Scientist: The target is a nucleotidyltransferase-like protein from Pseudomonadota: MTTRLPEERIVAFLQAALQQPPELLGVWLFGSQANGHANAGSDVDLAVLVAGKVDTVRLWEVGQALATELDLDVDLLDLRAASTVTQYQVITTGRRLWQKDAQAALYESAILSDKTELDAARRELLMEVREQGRVYGKP

The starting binder is a nanobody: EVQLVESGGGLVQPGRSLTLSCAASGFISSSFVMGWYRQAPGKQRELVAAITRERPYYADSVKGRFTISRDNAKNSIYLQMNSLRPEDTALYYCAALDLDDPGNSYWGQGTQVTVSS

Folding the sequences together gives this model.
Amino acid sequence: MTTRLPEERIVAFLQAALQQPPELLGVWLFGSQANGHANAGSDVDLAVLVAGKVDTVRLWEVGQALATELDLDVDLLDLRAASTVTQYQVITTGRRLWQKDAQAALYESAILSDKTELDAARRELLMEVREQGRVYGKP
Amino acid sequence: EVQLVESGGGLVQPGRSLTLSCAASGFISSSFVMGWYRQAPGKQRELVAAITRERPYYADSVKGRFTISRDNAKNSIYLQMNSLRPEDTALYYCAALDLDDPGNSYWGQGTQVTVSS
Repeated sequence: MTTRLPEERIVAFLQAALQQPPELLGVWLFGSQANGHANAGSDVDLAVLVAGKVDTVRLWEVGQALATELDLDVDLLDLRAASTVTQYQVITTGRRLWQKDAQAALYESAILSDKTELDAARRELLMEVREQGRVYGKP
Repeated sequence: EVQLVESGGGLVQPGRSLTLSCAASGFISSSFVMGWYRQAPGKQRELVAAITRERPYYADSVKGRFTISRDNAKNSIYLQMNSLRPEDTALYYCAALDLDDPGNSYWGQGTQVTVSS
């Protein structure tokens, strides 16, 4: 019974595939493989932080090559190009597999900092609505 | 090129306060996140606090005790460390990263903070 993902192999593969521009700075695992809900056929959801601009087609090709290596479906995304919602999902529900140096953690902190401010603003708005006796969704 | 220089470390007793400063030489735009890491002997370097323009982030272990601030006119960040504990003993590093170009990142040399009775 081996459903354990070969994380060191995945990181080594990505390091080799993304060695020359753009430089790889960090790798995250997210989705079912990261949250304990994975089964034998589960996709591998990965995000990368790279130093420069990564070509979308190249990134897709790297993901497909990794999928062949693992014999699993792979979704490989560029963290910098992802939506704010996706960035938060990767950081908060996933885990960092590797970082070159401190760049990945500092980048994460900026993503988390933005989410915290949004949540605080939403909380204050919801408190105002409640105090005024109105709630969204009432006829 | 940007150089980061930390200062303000030292030996303090538990429960006391200390302020760290980090001055950047060279241009740091508003797209940079700056922050403080620490590394205790035999441990991995860990993020303590970070700040973009004015939005801070804190590690759980220091939340409520430490405050990060940024003075763009002086190209500097500060870490106010209150209620210091022996577990806060570490070499504290300043770091900066351009969110628009993350390969453009810098580290300081570190300043030692020792909390001991």

Where do they meet?

Colleague: Mostly along a target helix, from Ala102 to Glu117, with Arg80 nearby. Numbering is sequential along each chain, with no antibody scheme. All the structures and binding outcomes here are computed predictions, not measurements.

Scientist: Binder Pro102, in CDR3, rests against target Leu49, Arg80 and Tyr107. What does P102E do?

Colleague: It ranks far worse, so the start remains the baseline. No reliable pose emerges, but a flexible, charged glutamate may be a poor substitute for a rigid ring on this partly hydrophobic patch.

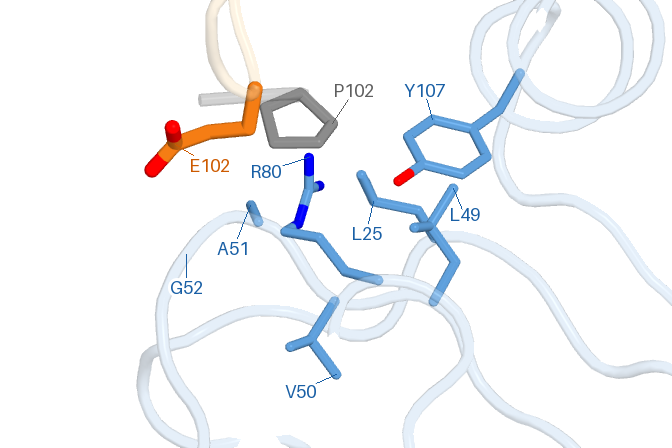
P102E near target Leu49, Arg80 and Tyr107, with the old side chain gray, the new one orange and target residues blue. These views use one predicted model apiece and draw its polar contacts as dashes; the text goes by what most predictions agree on, which may be fewer bonds.

Scientist: In CDR2, Arg55 forms a salt bridge with target Asp114, touches Glu117 and hydrogen-bonds to Ser113 through its backbone. In CDR3, Ser105 hydrogen-bonds to target Gln103. How about R55T/S105A?

Colleague: That design comes out far ahead in the prediction and becomes the baseline. Thr55 keeps the backbone bond, fits against Ser113, Thr116 and Glu117, and hydrogen-bonds to Glu117, while Ala105 simply touches Gln103. Binder Arg53 takes over the Asp114 bridge, and framework Leu47 meets target Ala105 and Leu106. Despite some lost packing elsewhere, the binder may sit better along the helix, though neither mutation can be credited alone.

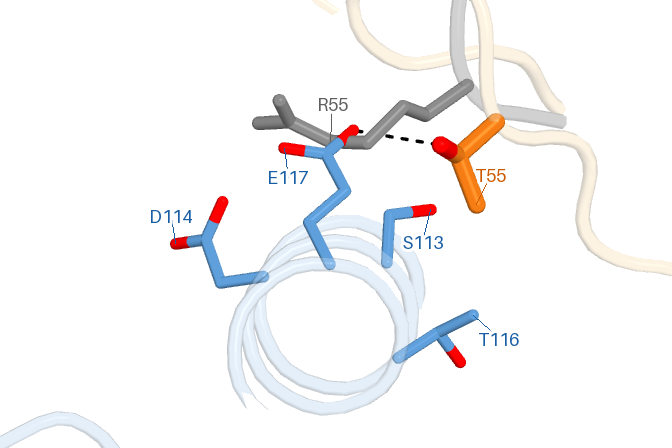
R55T beside target Ser113, Asp114, Thr116 and Glu117.

Scientist: Gly35 in CDR1 only grazes target Leu106. What happens with G35M?

Colleague: It is predicted to diminish binding sharply. Methionine reaches Leu106 and Ser109, but binder Val33 loses Leu106, and framework Tyr37 shifts from target Ala102 toward Ala105 and Ser109. The added bulk probably displaces the binder.

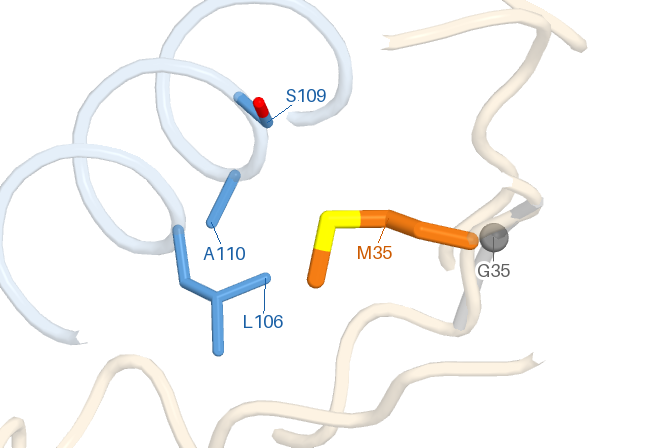
G35M near target Leu106, Ser109 and Ala110, with the old binder laid onto the new pose.

Scientist: Arg53 in CDR2 forms salt bridges with target Asp114 and Glu117. And R53K?

Colleague: It ranks worse. Lysine keeps the charge but holds no steady contact with the target. Arginine's broad guanidinium group is probably better at spanning both carboxylates.

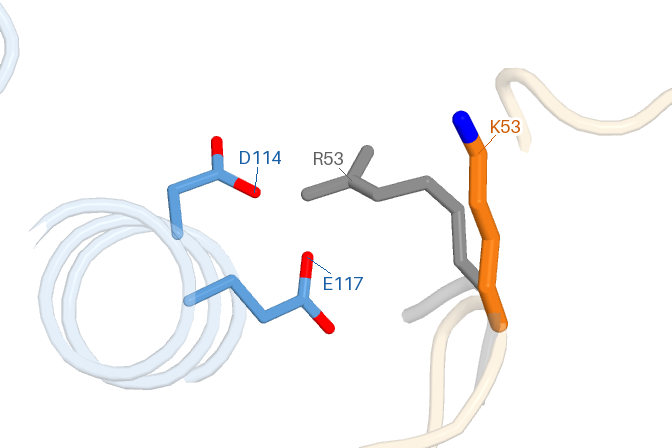
R53K beside target Asp114 and Glu117.

Scientist: In CDR3, Leu97 lies against target Gln103, Leu106 and Tyr107, and Asp100 makes a backbone hydrogen bond to target Arg80. What about L97V/D100T?

Colleague: The pair is predicted to destabilize the complex greatly, and the binder's placement becomes uncertain. Valine may fall short of the helix, or threonine may reshape the loop, but the effects can't be separated.

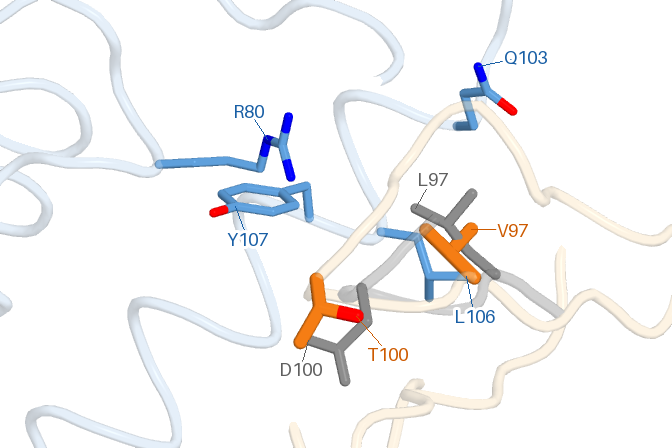
L97V/D100T with target Arg80, Gln103, Leu106 and Tyr107.

Scientist: Tyr57 in CDR2 leans on target Ser109 and Leu112. How does Y57N fare?

Colleague: It is predicted to bind more tightly and is carried forward. Asparagine still touches Leu112 and adds hydrogen bonds to Ser113 and the backbone of Ser109. A short amide seems to suit these polar groups better than a large ring.

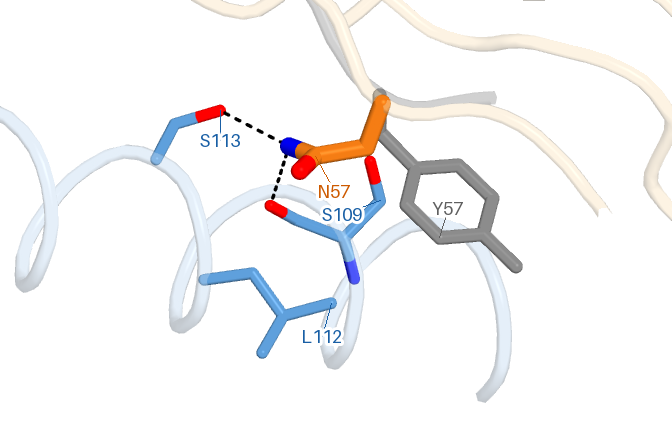
Y57N beside target Ser109, Leu112 and Ser113.

Scientist: Thr52 in CDR2 touches target Ala110 and Ser113, while binder Thr55 sits against Ser113, Thr116 and Glu117. What does T52V/T55R give?

Colleague: It falls far behind the baseline in the prediction. Val52 keeps only Ala110. Arg55 touches Ser113 and Thr116 but loses Glu117 and the backbone bond to Ser113. Both mutations thus give up contact with that serine, so either could be responsible.

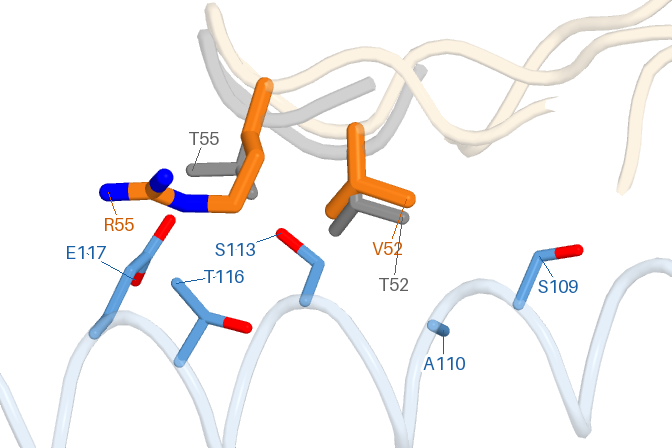
T52V/T55R near target Ala110, Ser113, Thr116 and Glu117.

Scientist: Gly103 in CDR3 just brushes target Leu25, Ala51 and Gln103. Suppose it changes along with that same Thr55, in T55S/G103Y?

Colleague: That ranks far worse. Ser55 keeps the hydrogen bonds but no longer packs against Thr116 or Glu117. Tyr103 hydrogen-bonds to target Glu23 and touches Ala51, yet binder Leu97 loses Gln103 and binder Pro102 loses Tyr107. The missing methyl, a disturbed CDR3, or both could explain it.

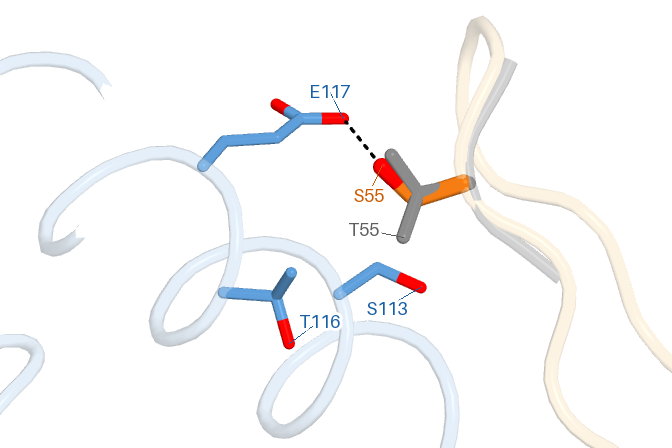
T55S beside target Ser113, Thr116 and Glu117.

Scientist: What if both lightly touching binder glycines, by target Leu106 and Gln103, change in G35K/G103N?

Colleague: Predicted binding is much weaker, with no dependable pose to inspect. As with the earlier replacements of these glycines, there may be too little room for side chains.

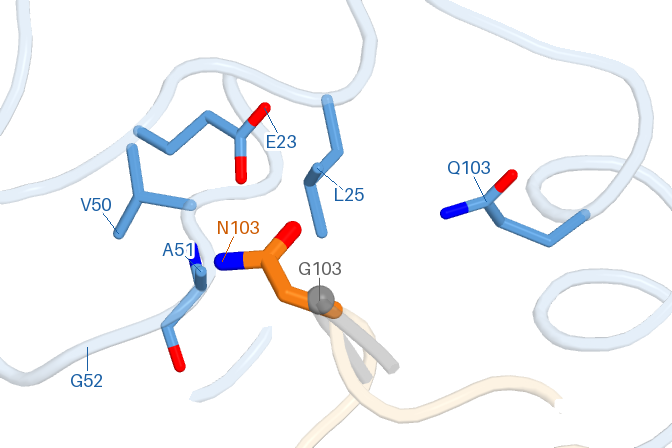
G103N near target Leu25, Ala51 and Gln103, with the variant laid onto the earlier design's pose.

Scientist: Binder Thr55 both packs against the helix and hydrogen-bonds to target Glu117. What about T55V alone?

Colleague: It ranks about level, and the baseline keeps threonine. Valine loses the Glu117 hydrogen bond but preserves the packing and the backbone bond to Ser113. That suggests the compact, branched shape matters more than the hydroxyl.

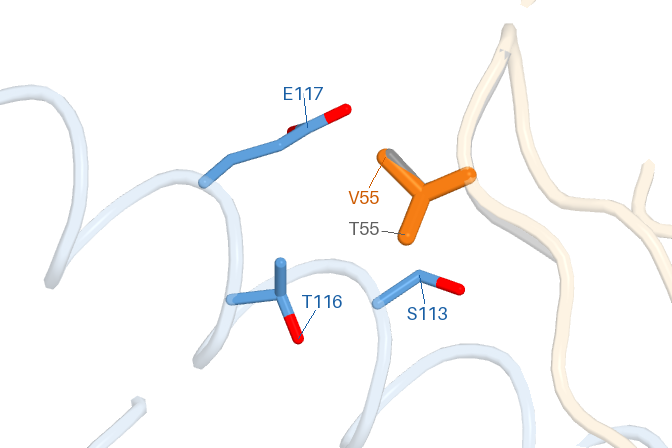
T55V beside target Ser113, Thr116 and Glu117.

Scientist: Back at binder Arg53, paired with target Asp114 and Glu117, what does R53N do?

Colleague: It is predicted to diminish binding. Asparagine hardly reaches Glu117, while binder Thr52 loses target Ala110 and Leu97 loses Gln103. Taken with lysine, this suggests the acidic pair wants both arginine's charge and its shape.

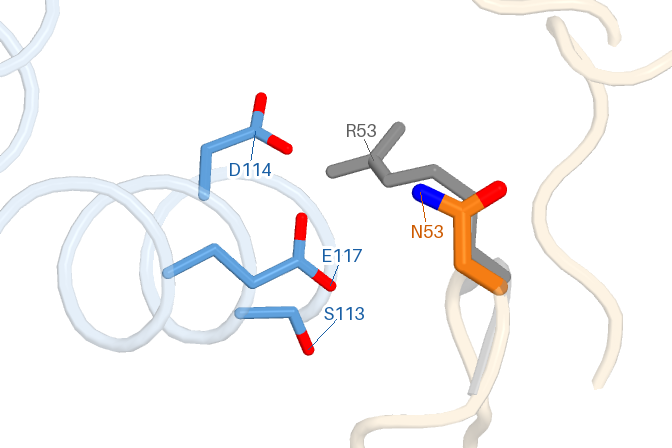
R53N near target Ser113, Asp114 and Glu117.

Scientist: Ala50 in CDR2 skims target Leu106 and Ser109, and binder Asn57 bonds to Ser109 and Ser113. How does A50I/N57Y compare?

Colleague: It comes out far behind, and the prediction finds no convincing pose. Tyrosine has already ranked below asparagine here. Isoleucine may add crowding, but no contacts are available to confirm that.

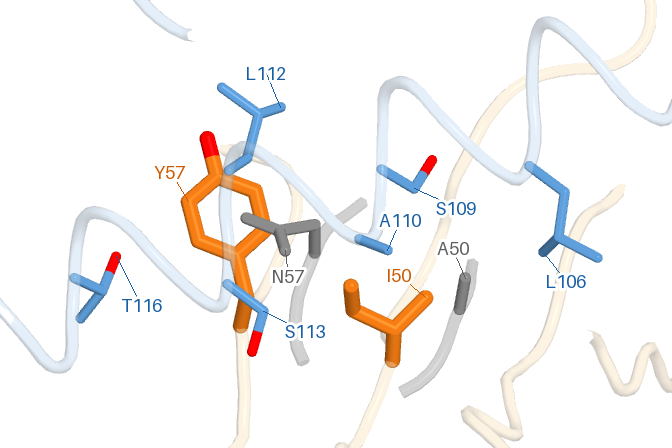
A50I/N57Y near target Leu106, Ser109, Leu112 and Ser113.

Scientist: In CDR3, Leu99 contacts target Tyr107 and Ala110, and binder Ala105 contacts Gln103. And L99V/A105L?

Colleague: This design is predicted to boost binding and becomes the baseline. Val99 keeps only Tyr107, while Leu105 covers target Ala102 as well as Gln103. A backbone hydrogen bond to Gln103 passes from binder Pro102 to Gly103, binder Tyr37 loses its bond to Leu106, and Thr52 loses Ala110. Leucine's wider coverage may outweigh the losses, though neither mutation is isolated.

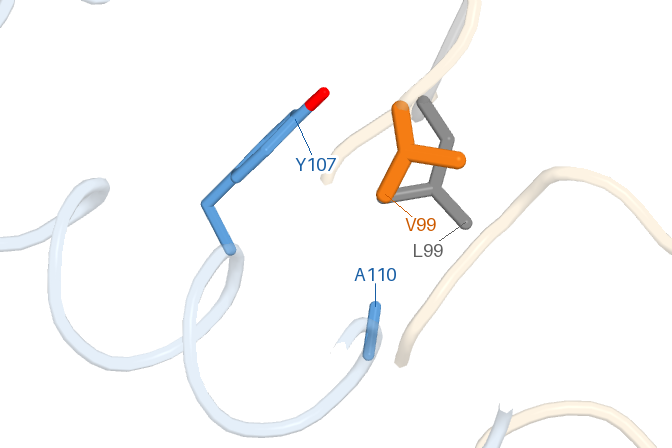
L99V beside target Tyr107 and Ala110.

Scientist: Binder Pro102 now rests on target Leu25 and Arg80. What happens with P102W?

Colleague: It ranks worse. Tryptophan touches target Ala51 instead, the backbone bond to Arg80 moves from binder Asp100 to Val99, and binder Leu105 loses Ala102. With glutamate also behind, proline's compact ring probably helps set the loop's shape.

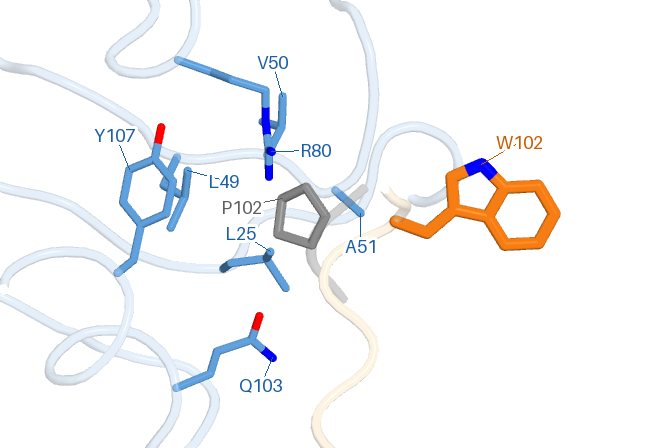
P102W near target Leu25, Ala51 and Arg80.

Scientist: Binder Thr55 hydrogen-bonds to target Ser113 and Glu117, and Asn57 to Ser109 and Ser113. What about T55R/N57Y?

Colleague: It is predicted to bind far more weakly. Arg55 keeps the backbone bond but loses Glu117, and Tyr57 lies on Ser109 and Leu112 without hydrogen bonds. Again, large side chains seem to fit this stretch less well.

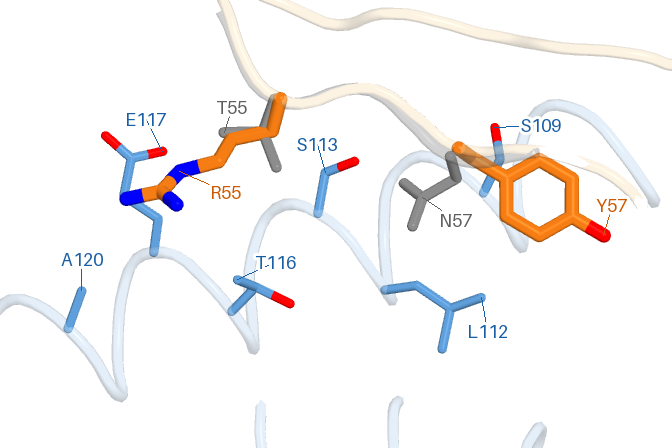
T55R/N57Y near target Ser109, Leu112, Ser113, Thr116 and Glu117.

Scientist: Which design ranks best overall?

Colleague: The one carrying R55T/Y57N/L99V/S105L, which ranks far better than the start and has a confidently predicted interface: EVQLVESGGGLVQPGRSLTLSCAASGFISSSFVMGWYRQAPGKQRELVAAITRETPNYADSVKGRFTISRDNAKNSIYLQMNSLRPEDTALYYCAALDVDDPGNLYWGQGTQVTVSS

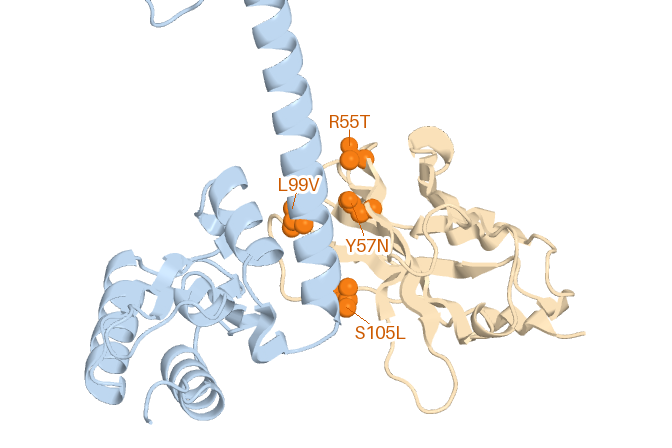
The final complex, with the target pale blue, the binder pale orange and side chains that differ from the start as orange spheres.

Scientist: So what does this target want from a binder?

Colleague: In CDR2, the predictions favor arginine at 53 for target Asp114 and Glu117, a small branched threonine or valine at 55, and asparagine at 57 to bond with Ser109 and Ser113. Around target Ala102, Gln103, Leu106 and Tyr107, they favor largely hydrophobic cover from binder Val33, Tyr37, Leu47, Leu97, Val99, Leu105 and Trp107, though that rests on contacts and paired mutations. Binder Pro102 and the Asp100 backbone hold target Arg80.

On the binder, they disfavor replacing Arg53 or Pro102, adding bulk at Gly35, and tyrosine at 57. Arginine at 55 and larger residues at 50 or 103 also look unfavorable, but only in combined mutations. A new contact seems to help little if it pushes its neighbors off the helix.